# A nanobody on a mixed-charge strand surface of a Bacillota mRNA interferase

The difficulty of this site is that it asks for several kinds of chemistry at once. Greasy strand residues sit beside acidic ones, and basic side chains and an exposed tyrosine line the neighbouring loops. A binder must bury the greasy part without stranding charges or setting like against like. The target is an mRNA interferase from Bacillota, one of a family of enzymes that cut RNA, and the binder is a nanobody. Both are numbered sequentially along the chains shown.

Target sequence: MIENIVRGEIYIADLDPCIGSEQGGIRPVVIIQNNTGNRFSTTTIVAPITTKLGKAYLPTHLVINKRTGIYKKSMILLEQIRIIDKSRLLEKLSILEDQEIDLMDRSLRISVGLN

Starting nanobody: QVQLVEYGGGSVQAGGYLRLSCVASGSIDDIIWEGWYRQAPGKERELVASILDGGSTNYADSVKGRFTISRDNAKNTVYLQMNSLKPEDTAVYYCAALAAFRGYISYWGQGTQVTVSS

This is the structural model for those sequences.
Amino acid sequence: MIENIVRGEIYIADLDPCIGSEQGGIRPVVIIQNNTGNRFSTTTIVAPITTKLGKAYLPTHLVINKRTGIYKKSMILLEQIRIIDKSRLLEKLSILEDQEIDLMDRSLRISVGLN
Amino acid sequence: QVQLVEYGGGSVQAGGYLRLSCVASGSIDDIIWEGWYRQAPGKERELVASILDGGSTNYADSVKGRFTISRDNAKNTVYLQMNSLKPEDTAVYYCAALAAFRGYISYWGQGTQVTVSS
């Protein structure tokens, strides 16, 4: 099982089974949980990543460019956060840059209604 | 779209070996991750081994040192070499792939039976 995860890392995760409109399947996710939780909990909090850039833009979407492990320009859907068991994490794929973490933090505040 | 077909399943005695193949066809250039899952009767499926596009591999603890995943890009084939097989390795083995094509889309093969007898 994957251990020693860090906020801002991107993993491939198996999100099945899911119900209704939940994002399912094997897909990349970014770790958004604080690192104390990441160290001591069996669970973490993630947001999914898509390459479908034709969706209606929302202030909770963060575009990230290609890099090692991220094959195409992609979008993090910070309105779709989810708790998962760490066993759903399959493989480390990449990591966010510091500037992207700052942008992610702004989008997360909007997503959960914080100032 | 991607199609995955598994080959190489069968019956073998404990201590034996098998080599599974997963042949990918279709829009395979966008595959970034491939893995082997298995599902025994009455159990949930589990990831056994996986390989990233860059070649990094991962293994379940139950198979480390006995199983090896590898990829032949010329044949668009991922292999699972299974050595020192045990009865508890008996399962249907599935190939899975993640493609970064018009979203992130996962694909599954139909599965191949592996039976290890005492």

On the target, Ile12, Ile26 and Leu90 form the greasy centre. Asp14, Asp16 and Glu91 supply negative charge, while Arg27, Lys52 and Lys72 supply positive charge, with Tyr71 close to Lys72. In the starting design, the binder's Trp33 and Leu98 covered much of the greasy centre, its Arg45 paired with Asp14, and its Tyr104 lay along Pro28, Ile49, Thr50 and Thr51. Every structure and every verdict on binding below was computed; none was measured in a laboratory.

Each variant was built on the current lead, the best design up to that point.

## The Glu91 edge and the Thr51 loop

The first variant carried S56G, in CDR2. The binder's Ser56 sat at the rim of the interface, only grazing the target's Glu91. The substitution was predicted to leave complex formation essentially unaffected, so the starting design remained the current lead. Gly56 kept the same marginal contact. Ser56 probably had little to lose, being small and peripheral.

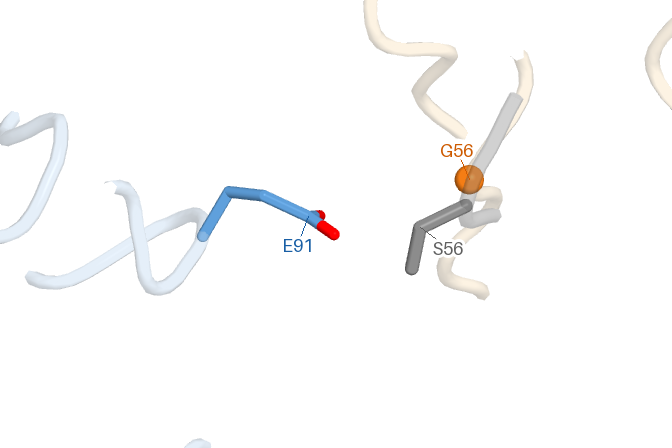
Close-up of S56G beside the target's Glu91, with the old side chain in gray, the new one in orange and the target in blue. Here and below, any dashes link polar atoms that lie close in one sampled model; a bond that most other predictions lack is treated as absent in the text.

Next came R102G, in CDR3. The binder's Arg102 reached lightly toward the target's Thr51, Lys52 and Lys72. With glycine there, the binder was predicted to hold on to the target more tightly than the current lead did, and R102G was carried forward. Gly102 still brushed Thr51 and Lys52. Nearby, the backbones of Ala100 and Gly103 gained hydrogen bonds to Thr51 and Arg27, and the Ser106 side chain gained one to the backbone of Ile26, though Ala100 gave up its packing against Tyr71. A likely reason is that the substitution removed a positive charge from beside two lysines.

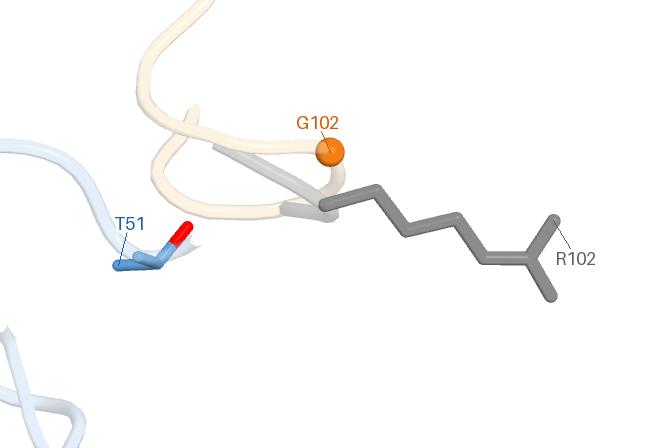
Close-up of R102G near the target's Thr51.

## The greasy centre and the Tyr71 patch

The next variant combined S50Y in CDR2 with L98Y in CDR3. The binder's Ser50 lay lightly against the target's Glu91, while Leu98 was buried against Ile12, Ile26 and Arg27. Making this pair of substitutions was predicted to send binding sharply down, and the current lead stayed. The model offered no pose reliable enough to read new contacts from. Two larger, ring-bearing side chains may have been too bulky for these places, but the pair cannot show which mattered more.

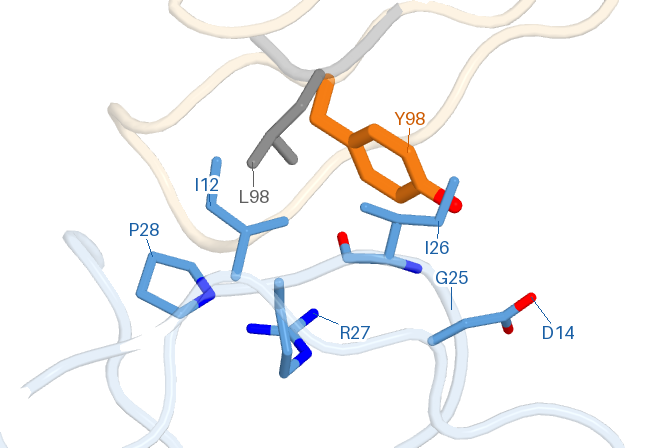
Close-up of L98Y, laid onto the earlier design's pose, near the target's Ile12, Ile26 and Arg27.

D30R and D53G were then made together. The binder's Asp30, in CDR1, skimmed the target's Lys72, and Asp53, in CDR2, rested against Tyr71. Together they were predicted to disfavor complex formation strongly, so neither was kept. Again the computed complex was too uncertain to describe. D30R replaced a negative charge with a positive one near a lysine, which could plausibly have hurt, but the share owed to D53G is unknown.

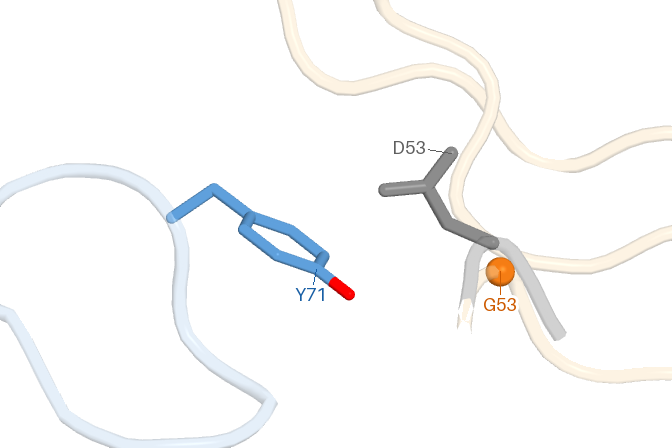
Close-up of D53G near the target's Tyr71.

Another variant paired L98M with G102W, both in CDR3. Leu98 still filled its place against the target's Ile12, Ile26 and Arg27, and Gly102 brushed Thr51 and Lys52. The binder was predicted to hold on far more loosely than the current lead, which was retained. No dependable arrangement emerged. Methionine is close to leucine in size and greasiness, whereas tryptophan is vastly larger than glycine, so G102W is the likelier culprit, though the two were not separated.

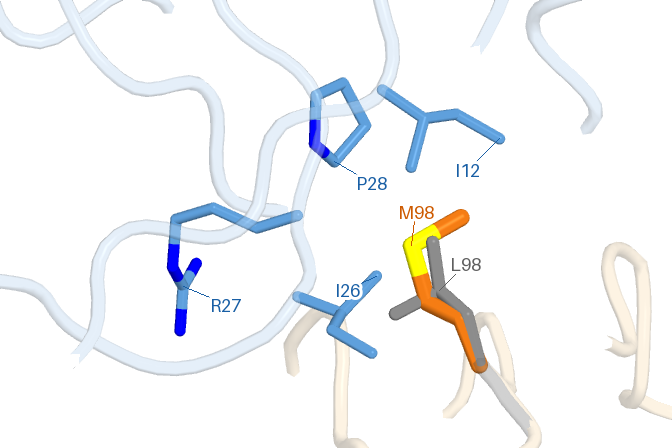
Close-up of L98M near the target's Ile12, Ile26, Arg27 and Pro28.

## The CDR3 tip and the loops around it

A100P and F101A changed two neighbours at the tip of CDR3. The binder's Ala100 made a backbone hydrogen bond to the target's Thr51 and packed against Lys72, which Phe101 only skimmed. With both substitutions in place, predicted binding went up, and the pair was carried forward. Pro100 kept both of Ala100's contacts, and Ala101 touched Thr51 and Lys72 lightly. Tyr104 now also packed against Arg27, while Ser106 lost its hydrogen bond to the backbone of Ile26. Proline's stiffness may have helped hold the loop in shape, although F101A could have contributed too.

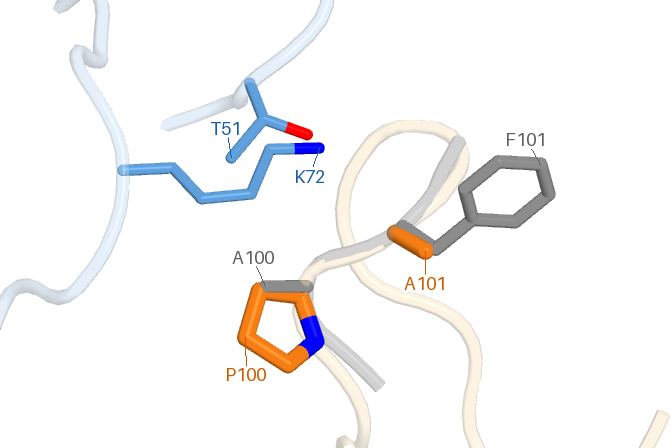
Close-up of A100P and F101A near the target's Thr51 and Lys72.

I28T in CDR1 and D53V in CDR2 were tried together. The binder's Ile28 had no lasting contact with the target, and Asp53 by now only grazed Tyr71. The pair was predicted to favor complex formation, and it joined the current lead. Thr28 remained out of contact, whereas Val53 packed against Tyr71. A greasy side chain should suit that aromatic ring better than a charged one, which makes D53V the more readable half of the pair, but the gain was not divided between them.

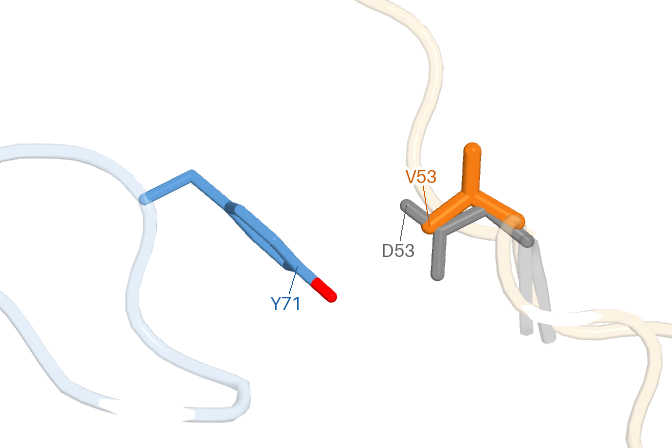
Close-up of D53V near the target's Tyr71.

## The CDR2 base and the CDR3 turn

N58K altered the base of CDR2. The side chain of the binder's Asn58 hydrogen-bonded to the backbone of the target's Leu90. After the substitution, the binder was predicted to hold on about as tightly as the current lead, which therefore stayed as it was. Lys58 packed against Glu91 instead, and the binder's Arg45 gained a salt bridge with Asp16. The attraction between lysine and glutamate may have made up for the lost hydrogen bond.

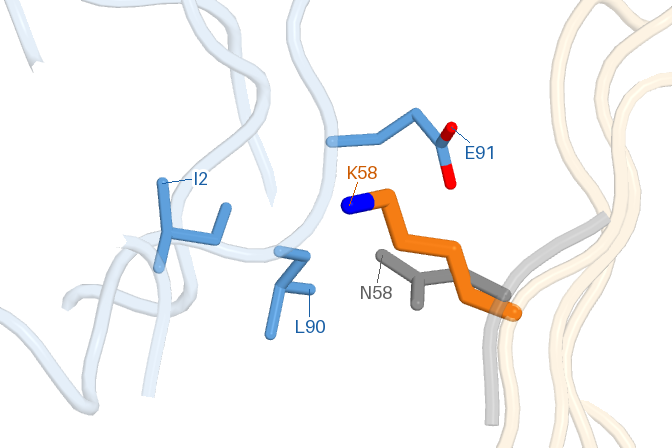
Close-up of N58K near the target's Ile2, Leu90 and Glu91.

G103P fell in the turn of CDR3, where the backbone of the binder's Gly103 hydrogen-bonded to the target's Arg27 and Thr51. This substitution was predicted to make binding drop steeply, and it was not kept. The new complex could not be placed with any confidence. Proline is bulkier than glycine and far more rigid, so it probably could not follow the same backbone path.

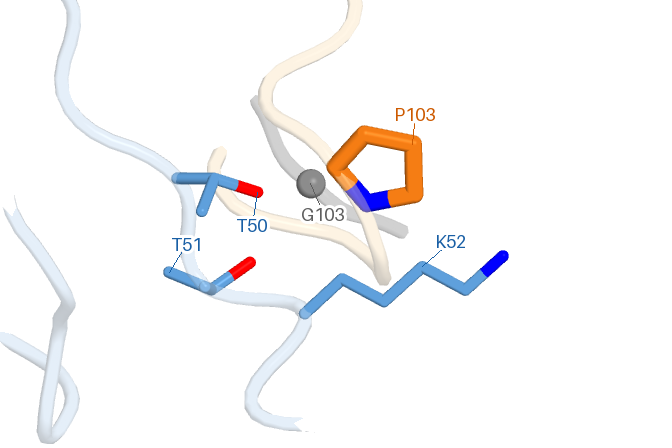
Close-up of G103P near the target's Thr50, Thr51 and Lys52.

P100L returned to the CDR3 tip, where the binder's Pro100 held Thr51 through its backbone and packed against Lys72. It was predicted to disfavor complex formation strongly, leaving the current lead in place. Yet Leu100 kept both contacts and added packing against Tyr71, and Ser106 regained its hydrogen bond to the backbone of Ile26. The contacts, then, do not explain the fall; the loss of proline's stiffness is one possibility.

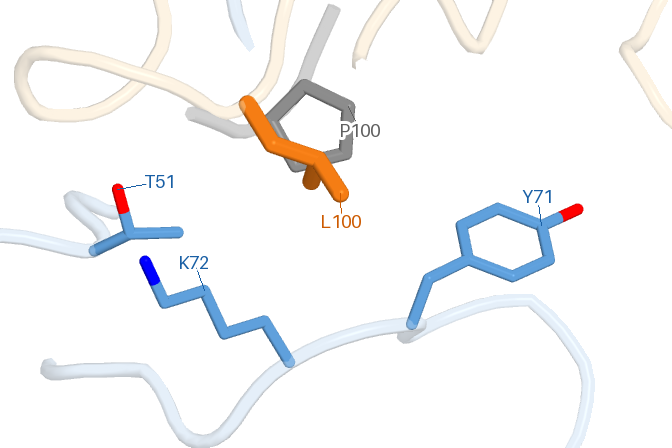
Close-up of P100L near the target's Thr51, Tyr71 and Lys72.

S50Y was then combined with G103Y. The binder's Ser50 now hydrogen-bonded to the target's Glu91, and Gly103 made its backbone hydrogen bonds to Arg27 and Thr51. The doubly substituted binder was predicted to hold on much more loosely than the current lead, which did not change. No trustworthy pose was produced. Both substitutions put a large ring where there had been little or no side chain, so crowding is a reasonable suspicion at either place.

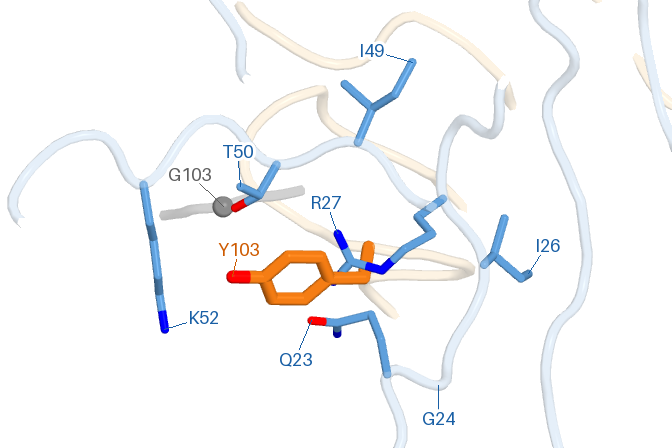
Close-up of G103Y, laid onto the earlier design's pose, near the target's Arg27, Ile49, Thr50 and Lys52.

S56D and G103D added two negative charges. The binder's Ser56 was still only grazing the target's Glu91, and Gly103 was still bound through its backbone to Arg27 and Thr51. Making the pair was predicted to send binding far down, and the current lead stood. On paper, Asp103 looked busy: it formed a salt bridge with Arg27, hydrogen bonds to Thr50 and to the backbone of Thr51, and packing against Lys52. The backbones of Pro100 and Gly102 gained hydrogen bonds to Lys72 and Thr51, while that of Tyr104 lost its own to Arg27. This longer list does not account for the result. Asp56 near Glu91 set like charges close together, which may have contributed.

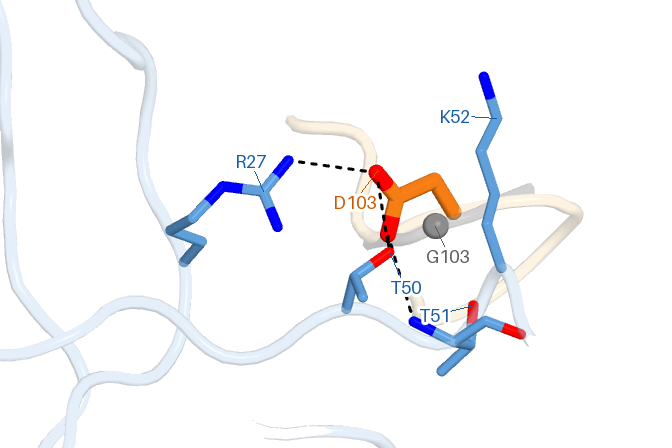
Close-up of G103D near the target's Arg27, Thr50, Thr51 and Lys52.

## The Tyr104 strip and its neighbours

V53F and Y104G came as a pair. The binder's Val53 packed against the target's Tyr71, and Tyr104 lay across Arg27, Pro28, Ile49, Thr50 and Thr51, with a backbone hydrogen bond to Arg27. Together they were predicted to disfavor complex formation strongly, and neither was adopted. The modelled complex was too unsure to interpret. Y104G removed an entire aromatic side chain from a broad contact, a plausible cause, though V53F may have added to the damage.

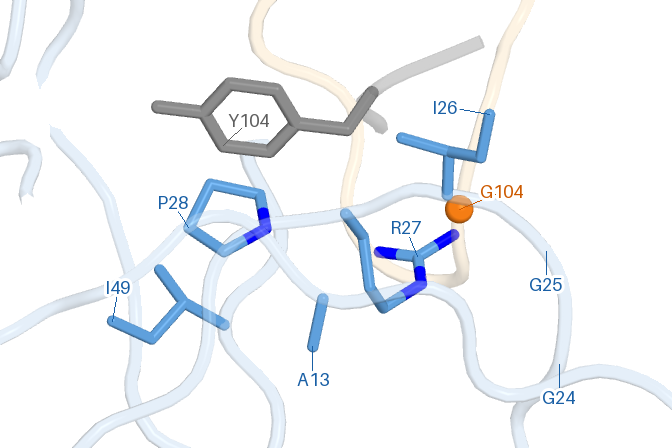
Close-up of Y104G, laid onto the earlier design's pose, near the target's Arg27, Pro28 and Ile49.

S50W changed CDR2 alone, replacing the binder's Ser50 and its hydrogen bond to the target's Glu91. The binder was predicted to hold on far more loosely than the current lead, which was kept. No credible placement came with it. Tryptophan is much larger than serine, and this spot probably lacks the room.

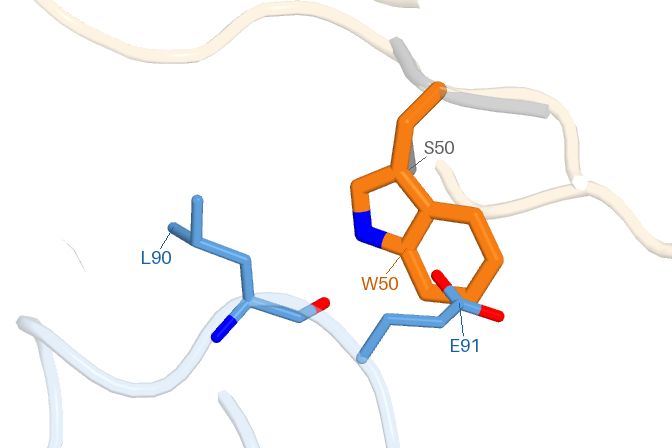
Close-up of S50W, laid onto the earlier design's pose, near the target's Leu90 and Glu91.

G102N, again a single substitution, acted where the binder's Gly102 brushed the target's Thr51 and Lys52. Predicted binding went down, plainly but less drastically than with S50W, and glycine stayed. Asn102 made the same light contacts, so they offer no explanation. Glycine's greater backbone freedom may be what this position needs.

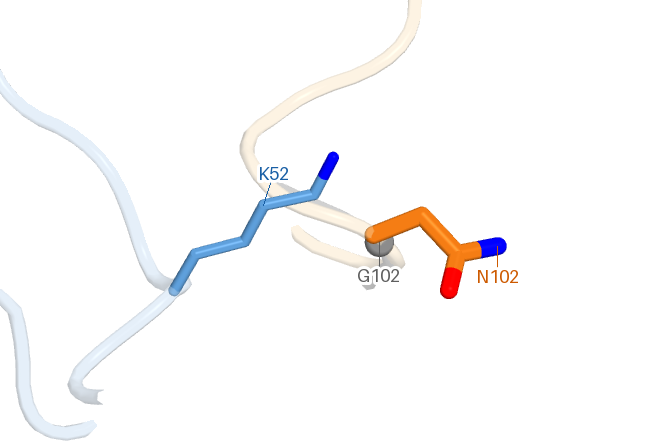
Close-up of G102N near the target's Lys52.

Y104S tested the tyrosine on its own, with its packing along the target's Arg27, Pro28, Ile49, Thr50 and Thr51. It was predicted to disfavor complex formation strongly, and the current lead kept Tyr104. The model could not settle on a pose. Serine is too small to cover the surface that the aromatic ring had covered, which is the likely reason.

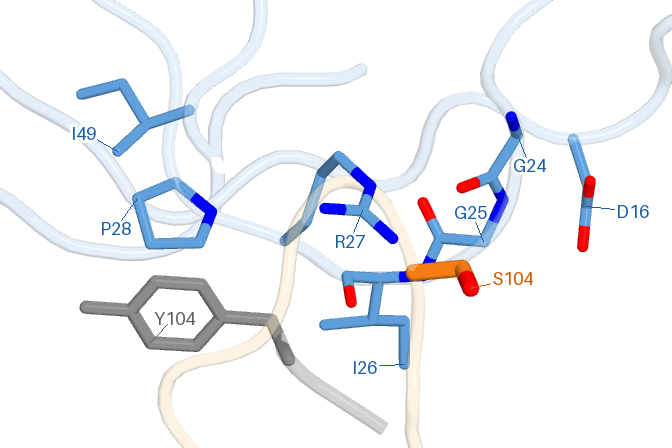
Close-up of Y104S, laid onto the earlier design's pose, near the target's Arg27, Pro28 and Ile49.

N58K reappeared, this time with G103Y. The binder's Asn58 held the backbone of the target's Leu90, and Gly103 held Arg27 and Thr51 through its own backbone. The binder was predicted to hold on much more loosely than the current lead, so both residues were left alone. No firm contacts could be read from the model. Since N58K alone had made little predicted difference to this same lead, the loss probably came mostly from G103Y, where a bulky ring replaced a bare glycine.

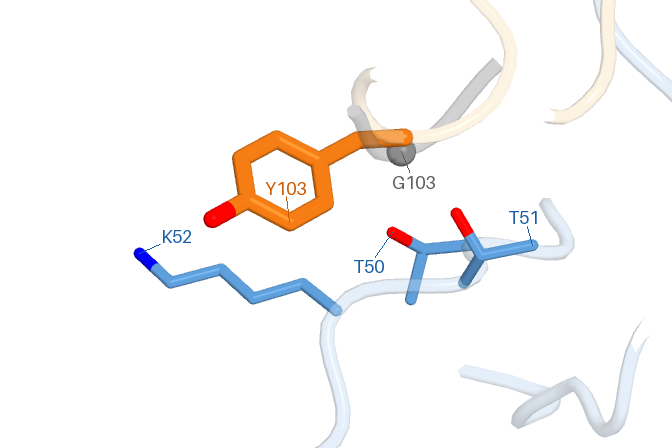
Close-up of G103Y near the target's Thr50, Thr51 and Lys52.

I105T lay in CDR3 next to Tyr104, but the binder's Ile105 had no steady contact with the target. With threonine there, predicted binding went up, and the substitution was carried forward. Thr105 made no steady contact either, so the gain is not explained by anything it touched. An indirect effect on the loop is possible, but the model does not show one clearly.

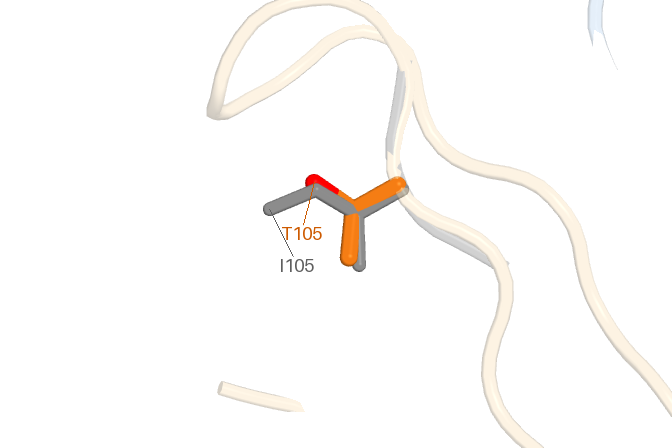
Close-up of I105T, where no target residue lies close enough to be drawn.

## The assembled interface

The overall best design was this I105T variant, which also carried I28T, D53V, A100P, F101A and R102G. It was predicted to bind far better than the starting nanobody, with a confidently modelled interface.

Final nanobody: QVQLVEYGGGSVQAGGYLRLSCVASGSTDDIIWEGWYRQAPGKERELVASILVGGSTNYADSVKGRFTISRDNAKNTVYLQMNSLKPEDTAVYYCAALAPAGGYTSYWGQGTQVTVSS

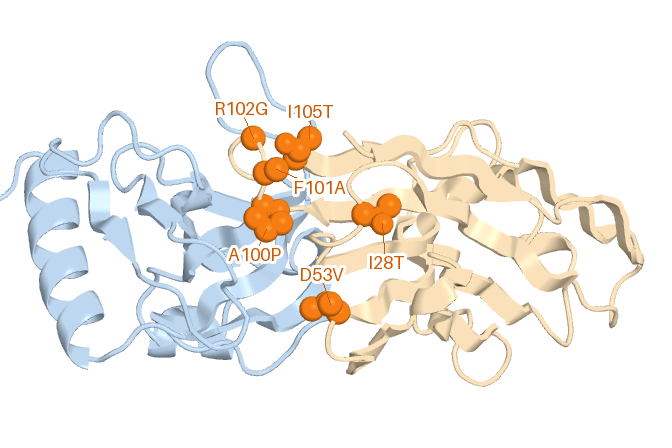
The whole final complex, with the target in pale blue, the binder in pale orange and the side chains that differ from the start as orange spheres.

## What this target wants from a binder

The predictions favor a greasy and aromatic core. In the final model, the binder's Trp33 and Leu98 covered the target's Ile12 and Ile26, with Trp33 also reaching Leu90. Leucine is the safe choice at position 98, although methionine and tyrosine were tried there only alongside other substitutions. Tyr104 carried the strip from Arg27 to Thr51, and replacing it with serine alone was predicted to be very costly. Around this core, Arg45 answered the acidic Asp14.

Position 50 favors a small polar side chain that can hydrogen-bond to Glu91; tryptophan fared very badly there, and tyrosine did no better in its pairings. At position 53, a modest greasy side chain facing Tyr71 looks best, with the caution that every change there came with a partner. Position 58 accepted either asparagine or lysine, and position 56 tolerated glycine.

The CDR3 turn needs shape more than side chains. Glycine is favored at 102, where arginine and asparagine were each predicted to be worse, and at 103, where proline alone was very damaging and no paired substitution succeeded. Proline is favored over leucine at 100. What to avoid is bulk at positions 50 and 103, extra positive charge near Lys52 and Lys72, and the assumption that more contacts mean better binding: Leu100 and Asp103 both appeared in models with added contacts and much poorer predicted binding.